# Reading a binder against a bacterial Hsp90-activator family protein

## The starting design and how it sits

The target is an Activator of Hsp90 ATPase 1 family protein from Bacteria, and the chain used here may be just one domain of it. The binder is a 90-residue minibinder made of helices.

Target sequence: MSHFTATQFARSGVIRCDAAIEDVFPLLCPKREEEWVPGWECETIWSKSGYNEEGAIFRTRKPFGTELYWTTLRYDLPQKAIDFLIVAPHRYQFRFTIDLHVEREQALLLTFTHVFTSVSDEGNQFLAQYREEDFAERLKHLETLLNHHLKNITT

Starting design: DDDDEEKAALIFLLLYLFVKGGISIEDIENALRSAGFSEEQVEWVRRQASSPAIRDFIRWAYDEASSSGDSSDEEALVKISKFFKFFFLY

The two are predicted to dock like this:
Amino acid sequence: MSHFTATQFARSGVIRCDAAIEDVFPLLCPKREEEWVPGWECETIWSKSGYNEEGAIFRTRKPFGTELYWTTLRYDLPQKAIDFLIVAPHRYQFRFTIDLHVEREQALLLTFTHVFTSVSDEGNQFLAQYREEDFAERLKHLETLLNHHLKNITT
Amino acid sequence: DDDDEEKAALIFLLLYLFVKGGISIEDIENALRSAGFSEEQVEWVRRQASSPAIRDFIRWAYDEASSSGDSSDEEALVKISKFFKFFFLY
Repeated sequence: MSHFTATQFARSGVIRCDAAIEDVFPLLCPKREEEWVPGWECETIWSKSGYNEEGAIFRTRKPFGTELYWTTLRYDLPQKAIDFLIVAPHRYQFRFTIDLHVEREQALLLTFTHVFTSVSDEGNQFLAQYREEDFAERLKHLETLLNHHLKNITT
Repeated sequence: DDDDEEKAALIFLLLYLFVKGGISIEDIENALRSAGFSEEQVEWVRRQASSPAIRDFIRWAYDEASSSGDSSDEEALVKISKFFKFFFLY
């Protein structure tokens, strides 16, 4: 008799942007990441605007990796929050939240939080290989890319 | 794991050479097929050759590597490829 036992854990970190929230918030969109994340590909499955909005659905795939389905659960500039459910079919899913904090004019902090939950033994095996230092390095590189992009569009 | 890193490095090298005008898109596709990439992966790389994000990243990363000291194109490419892999593999 075999049983599936789910694994759940969180990763969190901060990205600093030298820009106003009005310039950054629209870029926090799986479709807009094609503009500033090298190699990123996104298909908009459902969205009235074609971009991020509550209820939007996107699909992304990495060249050697998993196809992911994104559902935007929250897209709230007044409350400075974005919330996604992201599903790797048959393996795992995660909640990806972005909380934005305005430090001062042209200084913005983005807190990225991922809460992973496996949905199969295969998912458990995949998530067991995901190290905390990989998350931290990814965020540092995203910070670099986002700030580079922001410089290009505000000059 | 190591095989994926080698494949990511090859992809980056080919895109770099393409952006700098040293090879054609056909050259990229042929090199990838010879290295055992699937047709889906080859098509993905072909699309990246037209990507503004890829072109901007390659140009910017090369300029950063070159301005950090007296370095060869090979040294710049090694530094850039490590940066690049985090977005294809992780």

Every structure and every verdict on binding below is the product of computation; nothing here has been measured in a laboratory.

The modelled site has three parts. One is a short stretch running from the target's Glu34 to Glu41, which begins in a helix and ends in a loop. The second is a loop from Lys62 to Gly65, with Phe64 prominent in it. The third is a long helix that includes His141, Leu145 and His148.

In the starting model, the binder's helix 1 places Lys7 and Ile11 against the target's Phe64. Helix 3 brings Trp44 to Gly39 and Pro63, while Arg47 forms a salt bridge with Glu41 and Gln48 hydrogen-bonds to the same glutamate. Helix 4 sets Ile54 and Phe57 against Pro38, and helix 5 lays Phe83 and Phe86 along the long helix. Each candidate below changes one or two binder residues and is compared with the incumbent, the best design so far.

## Helix 4 beside Glu35 and Pro38

What does a larger side chain do at binder position 53, in A53L? The candidate is predicted to bind better than the starting design, and it becomes the incumbent. Ala53 only grazes the target's Glu34, Glu35 and Pro38. Leu53 lies against Glu35, Trp36, Val37 and Pro38. The likely reason is size: leucine offers more nonpolar surface than alanine can.

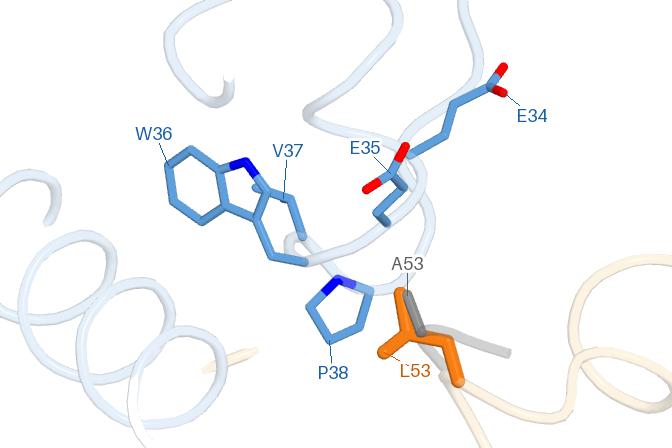
Close-up of A53L with the target's Glu34, Glu35, Trp36, Val37 and Pro38; the old side chain is gray, the new one orange and the target's residues blue. Only one of the repeated predictions is pictured each time, with dashes for its possible hydrogen bonds; the text goes by what most predictions agree on, which may be fewer bonds.

## Helices 3 and 5 around Gly39 and Lys62

What if two aromatic residues change together, in W44Y + F87M? The pair outperforms the incumbent in silico, and both edits are carried forward. On helix 3, Trp44 rests against the target's Gly39, Glu41 and Pro63; Tyr44 keeps all three contacts and adds a side-chain hydrogen bond to the backbone of Gly39. On helix 5, Phe87 and Met87 both touch the target only lightly, near Pro38 and Lys62. Tyrosine's added polar contact may help, but the edits came together, so neither can be given the credit.

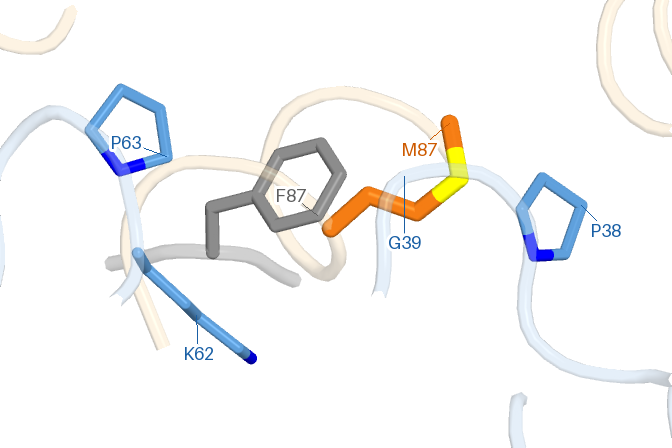
Close-up of F87M with the target's Pro38, Gly39, Lys62 and Pro63.

How does the site respond to two smaller residues, in Q48N + F88G? This candidate is predicted to bind far worse, and the incumbent stays. Gln48 on helix 3 both lies against Gly39 and hydrogen-bonds to Glu41; Asn48 keeps only the hydrogen bond. On helix 5, Phe88 covers Pro63 and Phe64, whereas Gly88 has no side chain to do so. Contacts from the binder's Asp4 and Leu89 to Phe64 also vanish. Lost nonpolar cover is a plausible cause, though the two edits cannot be separated.

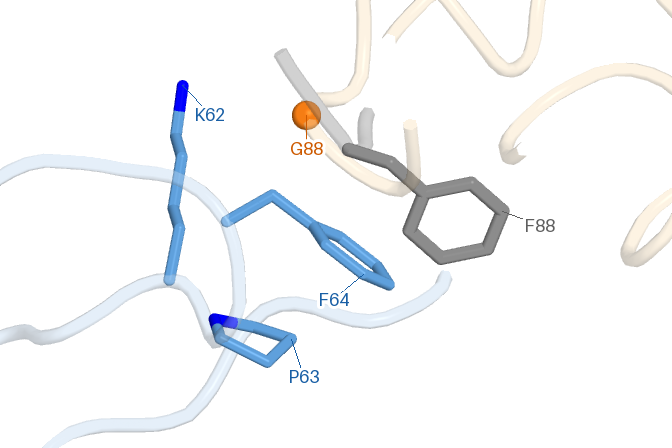
Close-up of F88G with the target's Lys62, Pro63 and Phe64.

Can a charge at position 48 work alongside a polar residue at 87, in Q48E + M87N? The candidate underperforms the incumbent by a wide margin in silico and is dropped. Glu48 still lies against Gly39 but sits close to Glu41, which carries the same negative charge. Asn87 gains hydrogen bonds to the backbone of Pro38 and to His141, yet these do not rescue the pair. Charge repulsion at Glu41 is a reasonable suspicion, with the share of M87N left open.

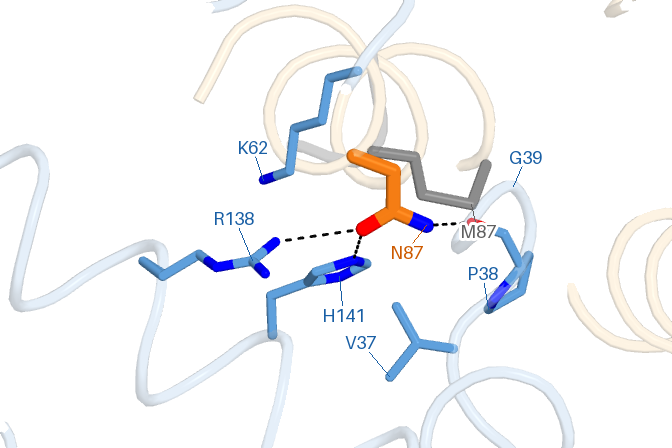
Close-up of M87N with the target's Val37, Pro38, Gly39, Lys62, Arg138 and His141.

What about an aromatic ring at the same helix 3 position, in Q48Y? It is predicted to bind far worse, so Gln48 remains. The incumbent's glutamine reaches both Gly39 and Glu41, but the model cannot place Tyr48 with any confidence. Tyrosine is bulkier than glutamine and may not fit here, though without a reliable placement that is only a guess.

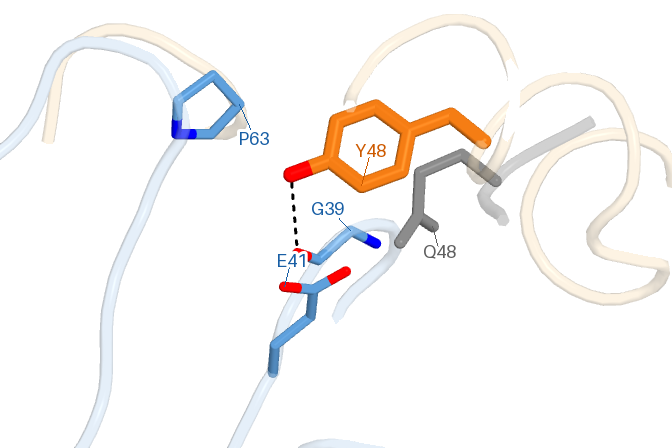
Close-up of Q48Y with the target's Gly39, Glu41 and Pro63.

## Helix 4 between Pro38 and Leu145

Does the interface need the longer side chains at positions 41 and 57, or will valines do, in Q41V + F57V? The candidate comes out level with the incumbent in silico, which is kept. On helix 3, Gln41 gives up its side-chain hydrogen bond to the backbone of Pro63, and Val41 makes no lasting contact. On helix 4, Val57 still rests against Pro38 and Leu145, as Phe57 does. Elsewhere, the binder's Asp56 gains a hydrogen bond to His148. These changes may offset one another, but the pair doesn't show how.

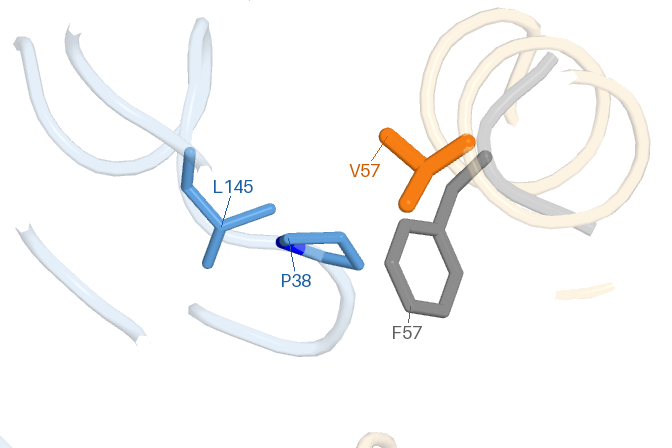
Close-up of F57V with the target's Pro38 and Leu145.

What if position 53 turns acidic while 57 takes a branched nonpolar residue, in L53E + F57I? This pair is predicted to bind worse, and neither edit is kept. Leu53 touches Glu35, Trp36, Val37 and Pro38; Glu53 holds none of them. Ile57 keeps the contacts of Phe57 with Pro38 and Leu145. The likelier weak point is therefore Glu53, a negative charge placed near the target's Glu34 and Glu35, although F57I is not cleared.

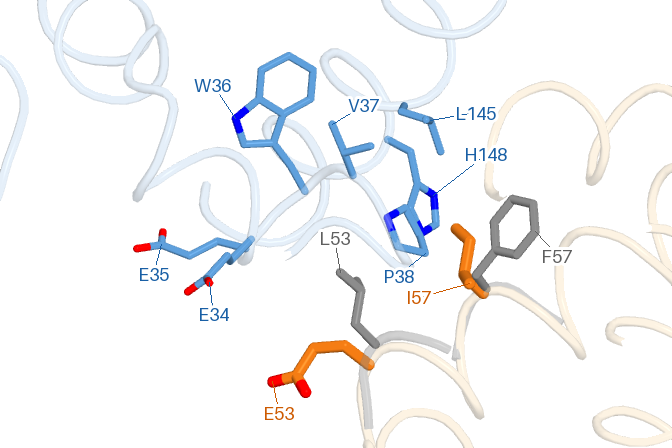
Close-up of L53E + F57I with the target's Glu34, Glu35, Trp36, Val37, Pro38, Leu145 and His148.

## Helix 5 beside His141

Is an aromatic ring needed at position 83, or can a lysine stand there, in F83K? The candidate is predicted to bind about as well as the incumbent, which stays in place. Phe83 lies against His141 and Leu145 on the long helix, and Lys83 loses both. In the same model, the binder's Phe88 gains a hydrogen bond between its own backbone and that of Phe64. That may compensate, but the contacts alone do not settle it.

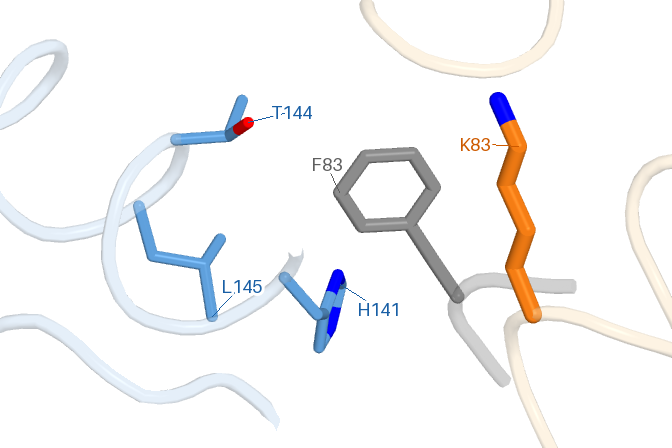
Close-up of F83K with the target's His141, Thr144 and Leu145.

Next door, does it matter which positive residue is used, in K82R? No real difference from the incumbent is predicted, and Lys82 is retained. Lysine and arginine alike make only slight contact with His141. The edit preserves the charge at the margin of the interface, which fits the flat result.

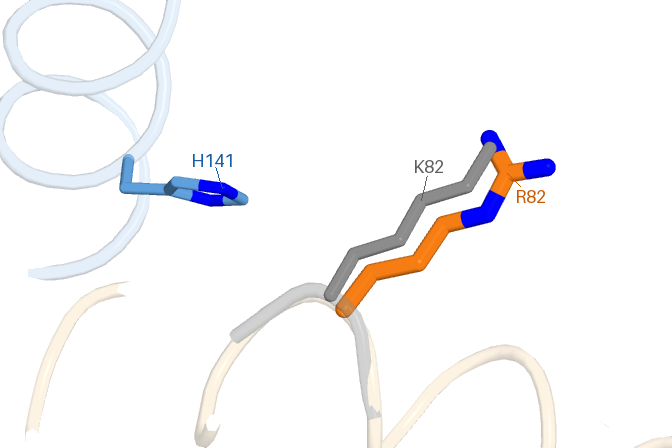
Close-up of K82R with the target's His141.

## Helix 3 facing Glu41

Can a flexible nonpolar chain replace the glutamine at 48, in Q48M? It is predicted to bind far worse, and the incumbent is unchanged. Met48 still rests against Gly39 but loses the hydrogen bond to Glu41. Methionine is about as long as glutamine, so the missing polar group is the probable reason.

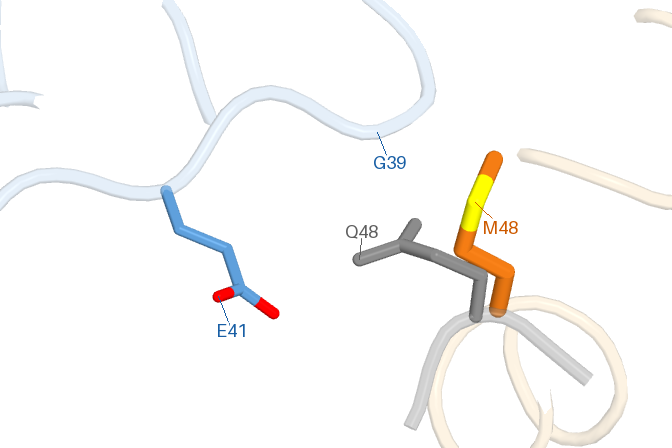
Close-up of Q48M with the target's Gly39 and Glu41.

And a more compact nonpolar residue, in Q48L? This one also falls far short of the incumbent in silico and goes no further. Leu48 only brushes Gly39 and has no hydrogen bond to Glu41, so both of glutamine's roles suffer. A new contact between the binder's Gln41 and Phe64 doesn't make up for it. Leucine, like methionine, cannot answer Glu41 with a polar group.

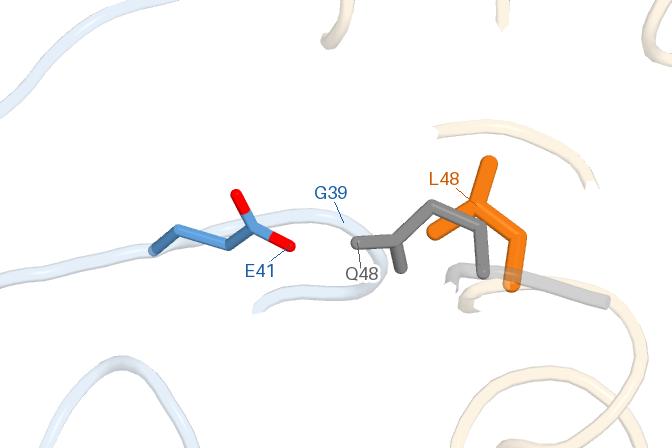
Close-up of Q48L with the target's Gly39 and Glu41.

What does the acidic residue at position 40 contribute, in E40A? The candidate matches the incumbent in silico, and Glu40 stays. Glu40 has only a faint contact with the target's Arg61, and Ala40 has none that lasts. Despite the opposite charges, the two residues are probably too loosely engaged for the loss to register.

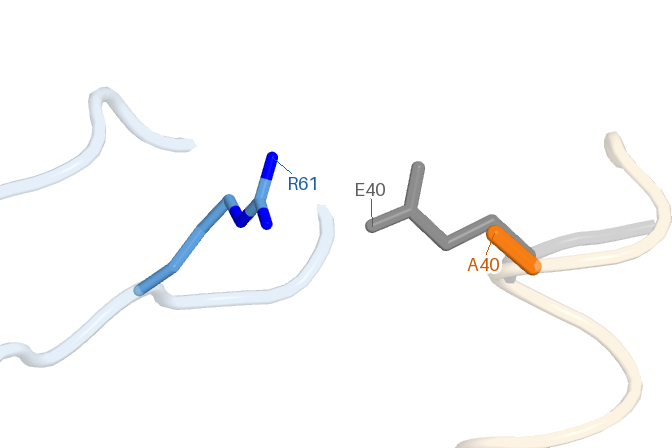
Close-up of E40A with the target's Arg61.

## Helix 1 over Phe64

What happens when a negative charge becomes a positive one at the start of helix 1, in D4R? Predicted binding is about the same, and Asp4 is kept. Asp4 lies against Phe64. Arg4 does too, and its side chain adds a hydrogen bond to the backbone of Phe64. The shared contact may explain the similar result; the extra bond brings no visible gain.

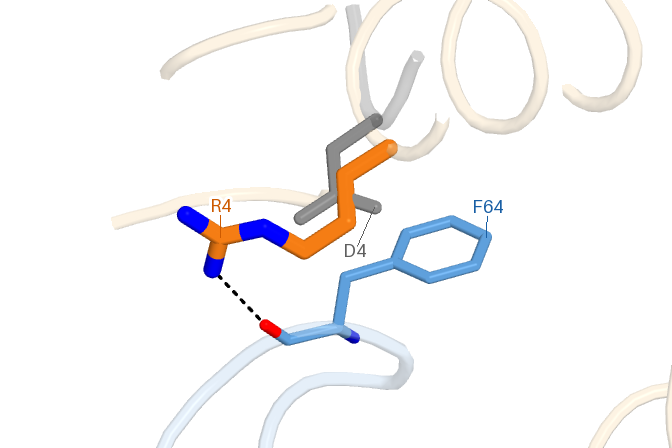
Close-up of D4R with the target's Phe64.

Further along the helix, can a polar residue take over from isoleucine, in I11Q? The candidate is predicted to bind worse and is set aside. Ile11 sits firmly against Phe64, while Gln11 makes only light contact with Pro63 and Phe64. A polar side chain is probably a poorer partner for this nonpolar ring.

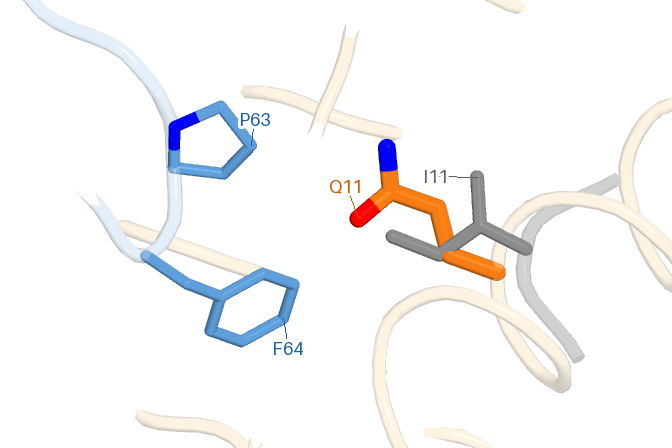
Close-up of I11Q with the target's Pro63 and Phe64.

Would an aromatic residue suit Phe64 better than a lysine, in K7F? It underperforms the incumbent in silico, so Lys7 remains. Both Lys7 and Phe7 rest against Phe64, and no other contact change is seen. The contacts do not explain this result.

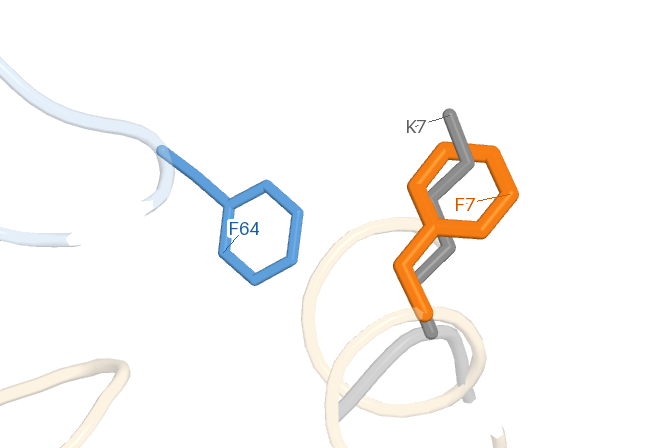
Close-up of K7F with the target's Phe64.

## Helix 3 between Gly39 and Pro63

What if the tyrosine at 44 becomes a long, charged residue, in Y44R? The candidate is predicted to bind far worse, and Tyr44 stays. On paper Arg44 looks busy: its side chain hydrogen-bonds to the backbones of Gly39, Arg61 and Lys62, and it forms a salt bridge with Glu41. Yet Gln48 loses its contacts with both Gly39 and Glu41, and Gln41 loses its hydrogen bond to Pro63. The disturbance to these neighbours probably outweighs the new bonds.

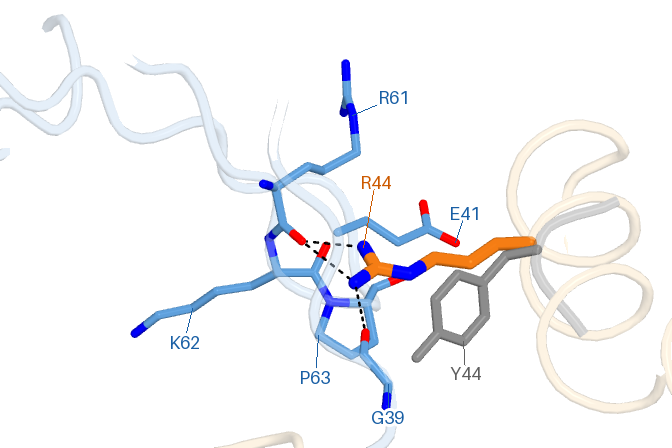
Close-up of Y44R with the target's Gly39, Glu41, Arg61, Lys62 and Pro63.

## Helix 4 and helix 5 along the two loops

Back on helix 4, does position 53 prefer a shorter nonpolar side chain, in L53V? The candidate is predicted to bind better, and Val53 enters the incumbent. Leu53 touches Glu35, Trp36, Val37 and Pro38; Val53 keeps only Glu35 and Pro38. Fewer contacts alongside a better prediction is a puzzle that the contacts do not resolve.

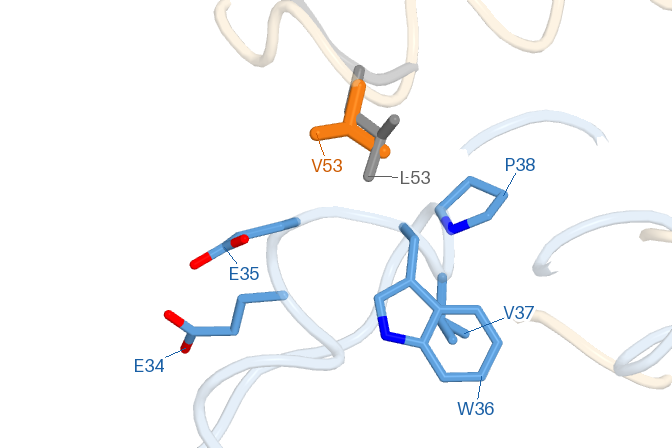
Close-up of L53V with the target's Glu34, Glu35, Trp36, Val37 and Pro38.

On helix 5, what does one added hydroxyl do to the aromatic residue at 88, in F88Y? The candidate is predicted to bind worse, leaving the incumbent as it was. Tyr88 rests against Pro63 and Phe64, but the backbone hydrogen bond between Phe88 and Phe64 is gone. Nearby, Phe86 loses its backbone hydrogen bond to Lys62 and its contact with Leu142, and Met87 leaves Pro38. The added polar group may unsettle this packed segment.

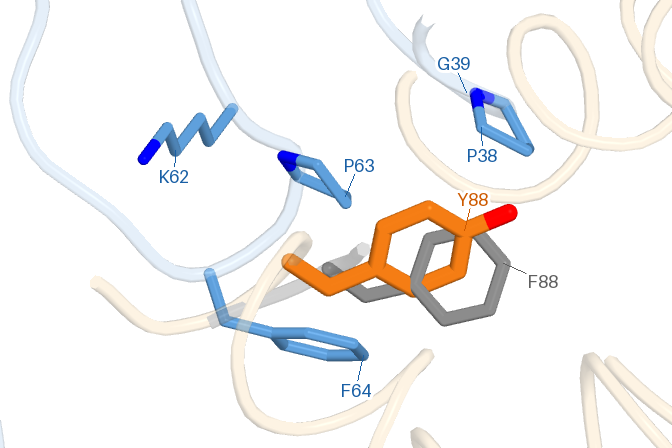
Close-up of F88Y with the target's Pro38, Gly39, Lys62, Pro63 and Phe64.

## The best design

The best design carries W44Y, A53V and F87M relative to the start, and is predicted to bind far better than it. Its interface is modelled with confidence.

Final design: DDDDEEKAALIFLLLYLFVKGGISIEDIENALRSAGFSEEQVEYVRRQASSPVIRDFIRWAYDEASSSGDSSDEEALVKISKFFKFMFLY

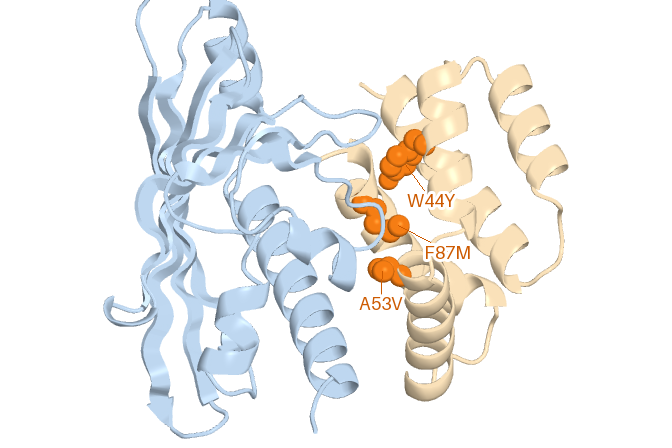
The whole final complex, with the target in pale blue, the binder in pale orange and the side chains that differ from the start as orange spheres.

## What this target wants from a binder

The predictions favor a binder that meets the Gly39 and Glu41 loop with precision. Position 48 is the clearest case: glutamine both lies against Gly39 and hydrogen-bonds to Glu41, and all five replacements are predicted to be far worse, two of them tested alongside another edit. Each lacks a secure version of at least one of those contacts or, as with glutamate, brings a like charge to Glu41. Position 44 favors tyrosine over arginine, while its advantage over tryptophan was seen only together with F87M.

Next to Glu35 and Pro38, position 53 calls for a modest nonpolar side chain. Leucine improves on alanine, and valine on leucine; glutamate is best avoided, though it was tried only with F57I. Position 57 seems to tolerate valine, again judged from a pair.

Around Phe64, the predictions favor nonpolar isoleucine at 11 and phenylalanine at 88, but keep lysine at 7, so adding aromatic surface is not a rule. Positions 4, 40, 82 and 83 accept the single changes tried and look like freer ground. Arg47, with its salt bridge to Glu41, was never varied, so its importance remains an expectation. Above all, a new contact is worth little if it costs the neighbours theirs, as Y44R suggests.